Minibinder swaps against a molybdopterin synthase sulfur carrier subunit

An exposed phenylalanine on a strand marked the site on this target, the molybdopterin synthase sulfur carrier subunit from Agaricomycetes. It belonged to a hydrophobic patch bordered by glutamates, which a 66-residue minibinder covered with two helices. All structures and binding effects described here were computed, and none was measured in a laboratory.

Target sequence: MSMSQIEVTVLYFAAASTAVGLTEERVALQPSFHLNALGDHLISLHPNCGLDKVLQSSQWSVDAEMVEDVDQVVLKGGEEIAIICPVSGG

Starting binder: MSKRTKRFIKLIIWVAKYLFRILKEAIESENPEELMKQAAKVIRFLIKMLPKLEKELEKDIEEANQ

This is the structural model for those sequences.
Amino acid sequence: MSMSQIEVTVLYFAAASTAVGLTEERVALQPSFHLNALGDHLISLHPNCGLDKVLQSSQWSVDAEMVEDVDQVVLKGGEEIAIICPVSGG
Amino acid sequence: MSKRTKRFIKLIIWVAKYLFRILKEAIESENPEELMKQAAKVIRFLIKMLPKLEKELEKDIEEANQ
């Protein structure tokens, strides 16, 4: 059990990309990883770059589908996770 | 139109604006290769978003016709 890992692809857009210095990253995760924990995991991989602030106001997508509740999403491996900054409009 | 659909449209508009910014930077850059790779990723992402939006719009139309 502990020897298996899944892998997802994280897409960094705009401020997220500027913060981490990457546009795309393959990230190894524990099996059945909950999306609600991915933010902290990415911050731990990229400390002191401002990603924590970017993620506070960002929205998530999984395979180009809007995520309504990060608590309800469990990653199986092979997903494409995008970090999308909110539109400044108000 | 549902809150979900409005939010999704706002996300698509944001992603499209981001694409235009990348393309403008690429036109002005001495080394546009990395910018064009990023633009291609954003375009592929937008292409994937469109059928998801179509499904949300279909749901909204069905609910309105009930």

1. The first mutant combined V15A and Y18Q in helix 1 with K48L in helix 2. Binder Val15 had no steady contact, Tyr18 lay against target Phe13 and hydrogen-bonded to the Ala14 backbone, and Lys48 formed a salt bridge with target Glu80. The mutant showed about the same predicted binding and was not kept. Gln18 touched target Val87 and Leu48 only grazed the surface, but a new salt bridge from binder Arg7 to target Glu65 may have offset the losses.

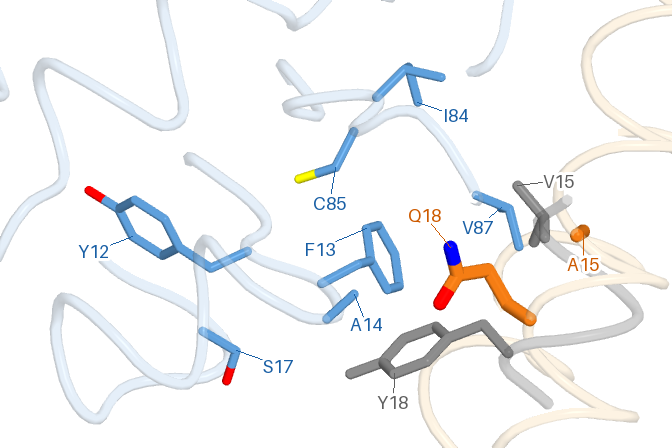
Y18Q and V15A near target Phe13, Ala14, Ile84 and Val87, with old side chains gray, new ones orange and target residues blue. Each close-up shows one of several predicted models, with close polar atoms joined by dashes; the text follows the consensus of the predictions, so the two can differ.

2. Y18F removed the hydroxyl from the ring beside target Phe13 and Ala14, and Q38T shortened a side chain touching target Thr23. This mutant was predicted to bind far less tightly than the starting design. It could not be placed reliably. Losing the hydrogen bond to Ala14 is an incomplete explanation, since Y18Q had lost it too.

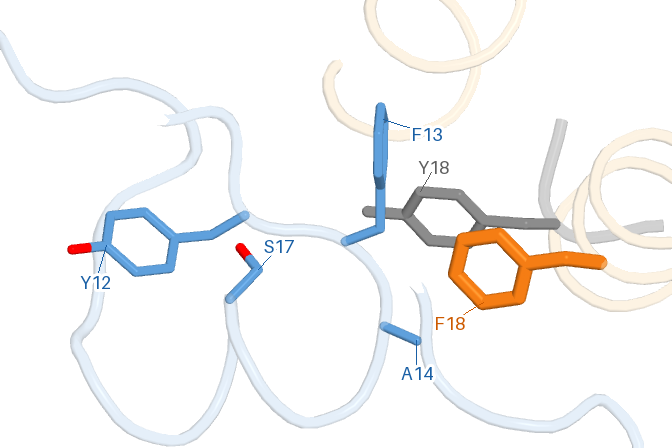
Y18F beside target Tyr12, Phe13, Ala14 and Ser17.

3. R4Y, R7I and L11K replaced three helix 1 residues resting on target Met66. Arg4 also paired with target Glu68, and binder Leu11 touched target Gln59 and Ile84. The modelled binding was likely looser than at the start. Tyr4 gave up the salt bridge, Ile7 lost contact, and Lys11 hydrogen-bonded to Gln59 but left Ile84. Both lost charge pairing and poorer hydrophobic cover may have contributed.

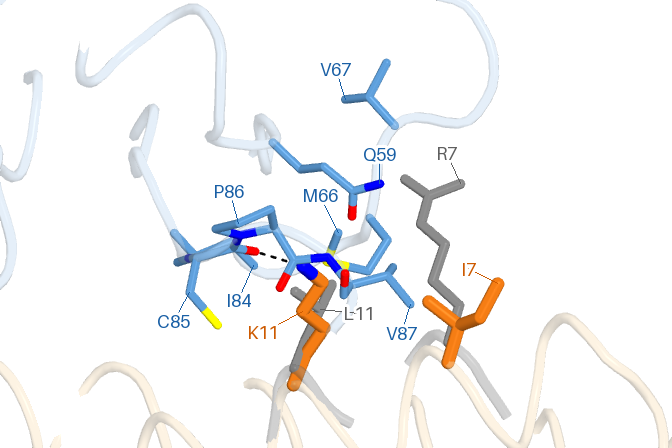
L11K and R7I near target Gln59, Met66, Ile84 and Val87.

4. Q38N, K41Q and M49R altered helix 2. Gln38 touched target Thr23, Lys41 bonded to target Thr23 and Glu24, and Met49 brushed target Ala64. In predicted binding, the swaps made the binder far inferior to the starting design. No dependable pose emerged, though removing a salt bridge and bringing a bulky charge near a small hydrophobic residue were plausible costs.

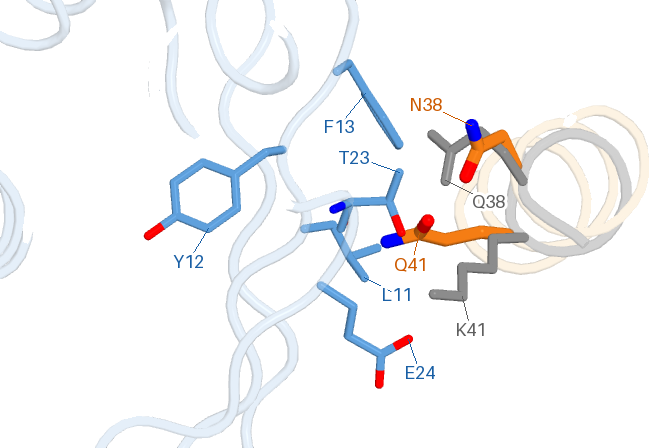
K41Q and Q38N, laid onto the earlier design's pose, near target Thr23 and Glu24.

5. R7D, W14F and F45W changed the arginine on target Met66 and two central aromatics. Trp14 spanned target Phe13, Ala14, Ile84 and Val87 and hydrogen-bonded to the Cys85 backbone. Phe45 filled a pocket of target Leu11, Phe13, Ala64, Ala82 and Ile84. Computed affinity moved sharply downward, and the pose was uncertain. Phenylalanine lacks tryptophan's hydrogen-bond donor, Trp45 may have crowded the pocket, and Asp7 may have been repelled by the acidic border.

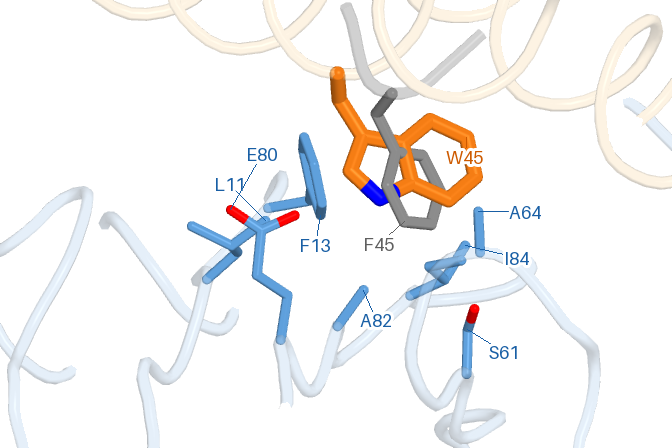
F45W among target Leu11, Phe13, Ala64, Ala82 and Ile84.

6. R7A and F45V shrank the residues on target Met66 and in the pocket. Predicted binding deteriorated greatly versus the starting design. There was no trustworthy complex to inspect, but valine was probably too short to reach across the pocket.

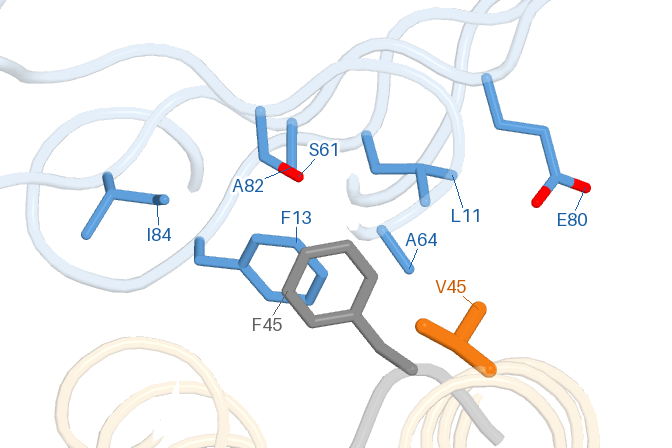
F45V among target Leu11, Phe13, Ala82 and Ile84.

7. R7K kept a positive side chain at target Met66, while E62A replaced a helix 2 glutamate with no steady contact. The mutant showed better predicted binding and became the best design so far, carrying both swaps forward. Lys7 still rested on Met66 and Ala62 stayed clear of the target, so contacts did not explain the gain. One less negative charge may have suited the acidic site.

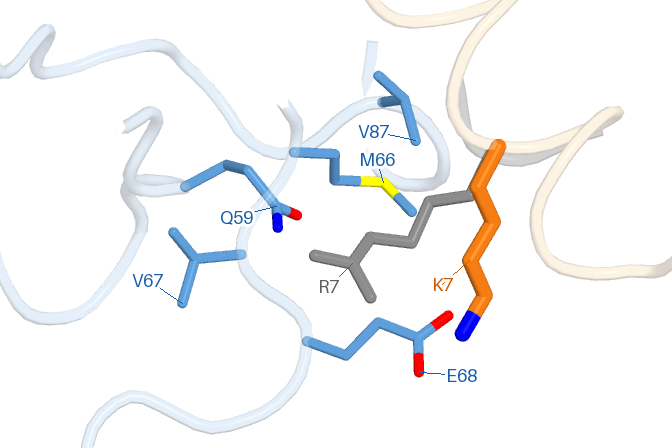
R7K near target Gln59, Met66, Val67 and Glu68.

8. V15L enlarged a valine that now touched target Ile84, and F45H put a polar ring in place of the pocket phenylalanine. This mutant was expected to bind far less tightly than the best design so far. Leu15 shifted to target Phe13. His45 hydrogen-bonded to target Ser61 and kept Ala64 and Ala82, but lost target Leu11, Phe13 and Ile84. In this setting, the new bond apparently did not repay the lost packing.

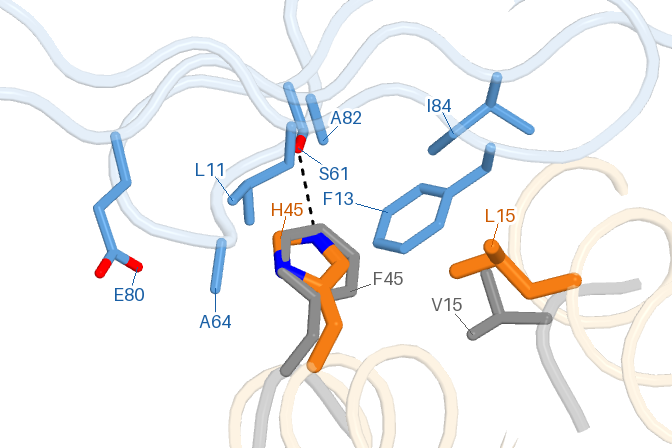
F45H and V15L near target Phe13, Ser61, Ala82 and Ile84.

9. V15I and E56G replaced the valine on target Ile84 and a glutamate near the like charge of target Glu65. Modelled binding was likely much looser than for the best design so far. Neither new residue held a contact, binder Arg4 lost its salt bridge to target Glu68, and Lys7 left target Met66. Glycine may have destabilized helix 2 enough to outweigh any relief from repulsion.

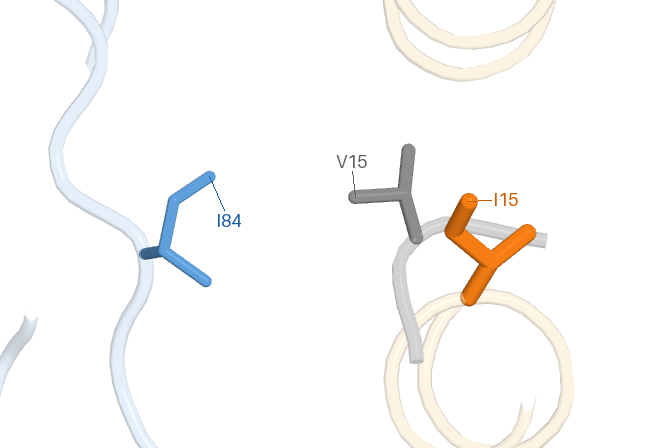
V15I beside target Ile84.

10. K10E, V15L and F45H reversed a charge with no steady contact and again changed the residues on target Ile84 and in the pocket. The prediction put this binder far below the best design so far. As in mutant 8, Leu15 met target Phe13 and His45 bonded to target Ser61 while covering only part of the pocket, suggesting the same packing deficit.

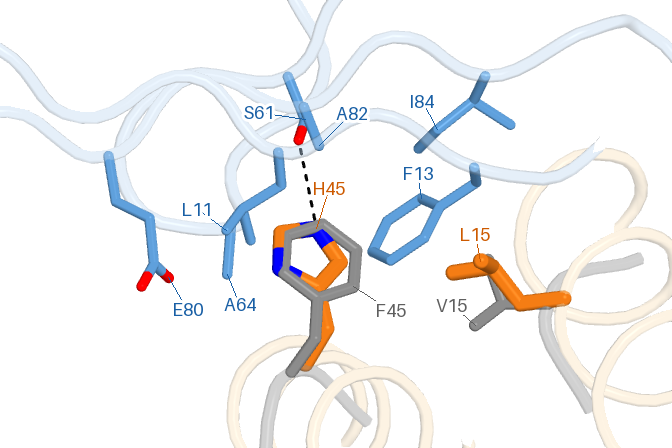
F45H and V15L among target Leu11, Phe13, Ser61 and Ala64.

11. K10R and F45I changed a lysine outside the interface and the ring in the pocket. Under these swaps, computed affinity fell steeply, with no reliable placement. Since K10R was conservative, the likelier cause was branched isoleucine fitting poorly where a flat ring had been.

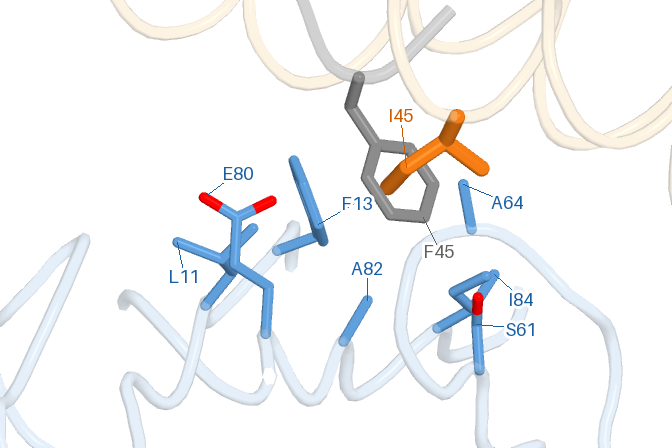
F45I among target Leu11, Phe13, Ala82 and Ile84.

12. F8L, K10F and K48F came together. Phe8 skimmed target Ala64 and Met66, Lys10 had no steady partner, and Lys48 paired with target Glu80. Predicted binding deteriorated severely, and the pose was unresolved. Mutant 1 had tolerated losing that salt bridge, so trading two positive charges for bulky rings may have mattered more.

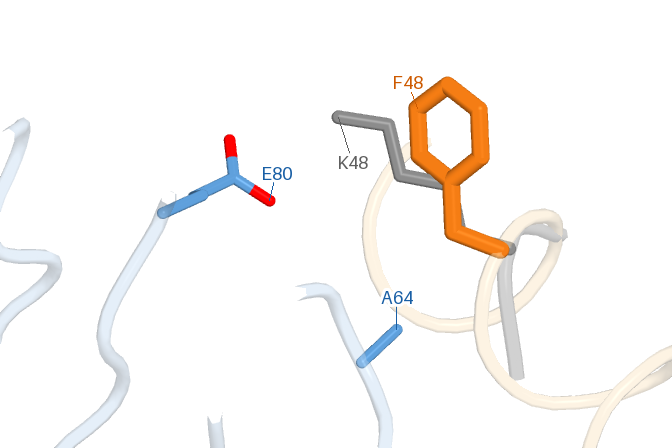
K48F, laid onto the earlier design's pose, near target Ala64 and Glu80.

13. S29A and N31G changed binder loop residues with no steady contact, alongside F45H in the pocket. The mutant showed much poorer predicted binding than the best design so far. Without a credible pose, effects on the loop could not be separated from the histidine's fit.

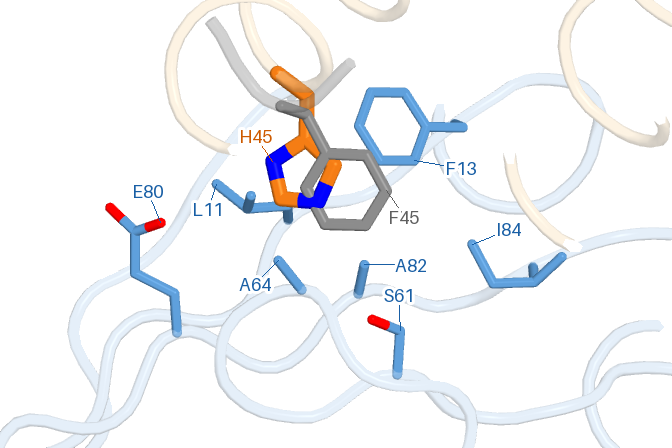
F45H near target Phe13, Ser61, Ala64 and Ala82.

14. K41R, F45H and K48R changed the pocket ring and the flanking lysines, which paired with target Glu24 and Glu80. This mutant was predicted to bind far less tightly than the best design so far. Its placement was uncertain, leaving no contacts to explain why conserving both charges was not enough.

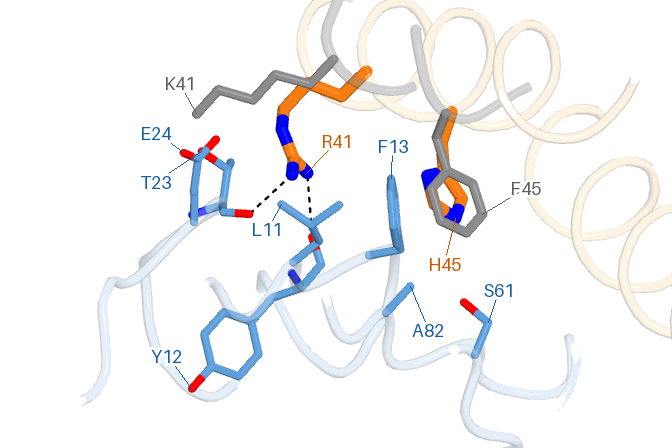
F45H and K41R near target Phe13, Thr23, Glu24 and Ser61.

15. F8Q replaced the ring skimming target Ala64 and Met66, and K17D reversed a charge with no steady partner. Modelled binding was likely tighter, and both swaps entered the best design so far. Gln8 settled against target Met66 and Asp17 against target Val87. Binder Arg4 gained a salt bridge to target Glu65, and binder Leu11 and Trp14 reached target Gln59. Trp14 left target Phe13 and Ala14, and Tyr18 lost its hydrogen bond. Helix 1 seemed to have reseated, though neither swap could be credited alone.

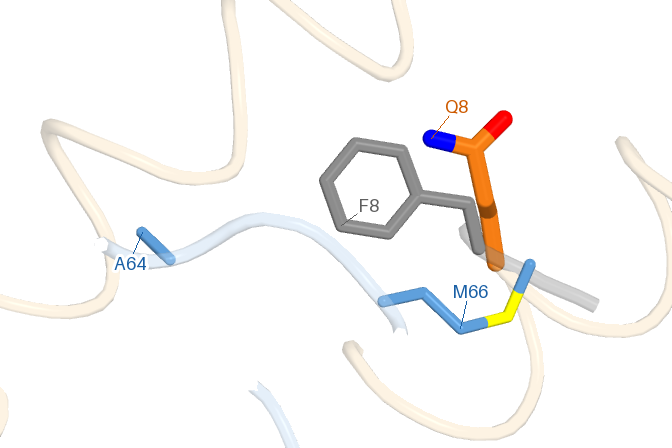
F8Q beside target Ala64 and Met66.

16. R21M, F45H and E56M replaced an arginine on target Val87, the pocket phenylalanine and a glutamate now without steady contact. In predicted binding, the mutant was superior to the best design so far, and all three swaps were kept. Met21 only grazed Val87, while Met56 lay against target Glu65 and Met66. This time His45 retained target Leu11 and Phe13 and hydrogen-bonded to both Ser61 and Glu80. Binder Lys7 and Gln8 also gained hydrogen bonds to the target backbone. Histidine apparently suited the pocket when the surrounding design let it add polar bonds while preserving most of the packing.

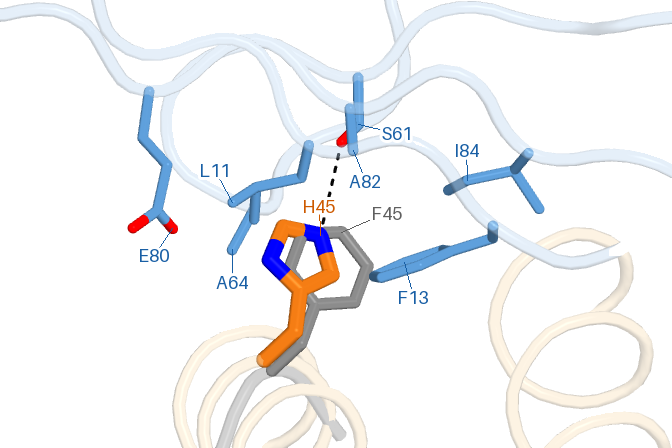
F45H among target Leu11, Phe13, Ser61 and Glu80.

17. V15L, Y18D and L57I came together. Val15 now touched target Phe13 and Ile84, Tyr18 lay on target Phe13, Ala14 and Val87 with its backbone bond restored, and Leu57 had no steady contact. Computed affinity moved upward, and the swaps were kept. Leu15 held both partners, Asp18 touched only Ala14, and Ile57 stayed off the target. The contacts did not clearly explain the gain, though the larger leucine may have fitted better beside a smaller residue 18.

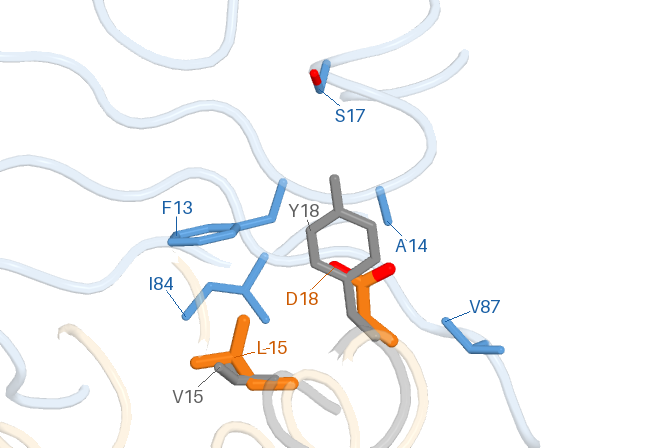
Y18D and V15L near target Phe13, Ala14, Ile84 and Val87.

Mutant 17 was the best design overall, with a confidently modelled interface and far better predicted binding than the start. It carried R7K, F8Q, V15L, K17D, Y18D, R21M, F45H, E56M, L57I and E62A.

Final binder: MSKRTKKQIKLIIWLADDLFMILKEAIESENPEELMKQAAKVIRHLIKMLPKLEKMIEKDIAEANQ

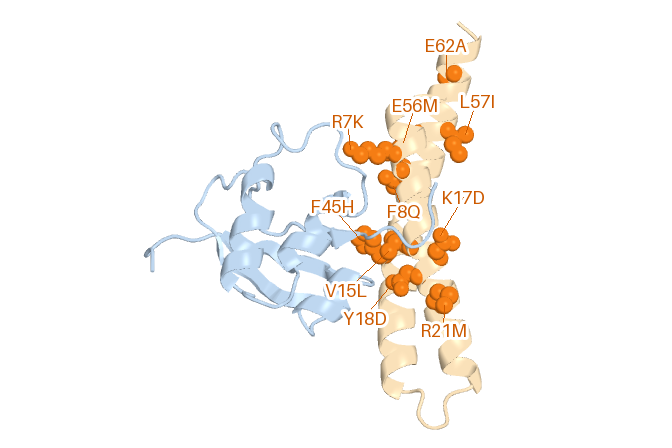
The final complex, with the target pale blue, the binder pale orange and side chains that differ from the start as orange spheres.

The predictions favored a hydrophobic center, with binder Leu11, Trp14, Leu15 and Val42 covering target Phe13, Met66 and Ile84. Binder position 45 called for a modest flat ring: phenylalanine, or histidine where it could both pack and bond to target Ser61. At the border, they favored positive side chains at binder positions 4, 41, 48 and 52, facing target Glu68, Glu24, Glu80 and Glu65 respectively. Along the target loop around Met66, they favored long side chains, with Lys7 and Gln8 bonding to its backbone and Met56 resting against it.

The choices to avoid were valine, isoleucine or tryptophan at binder position 45, lysine at 11 and glycine within helix 2. Every mutant combined several swaps, so these preferences remained inferences, and both F45H and V15L appeared in much poorer designs as well as in better ones.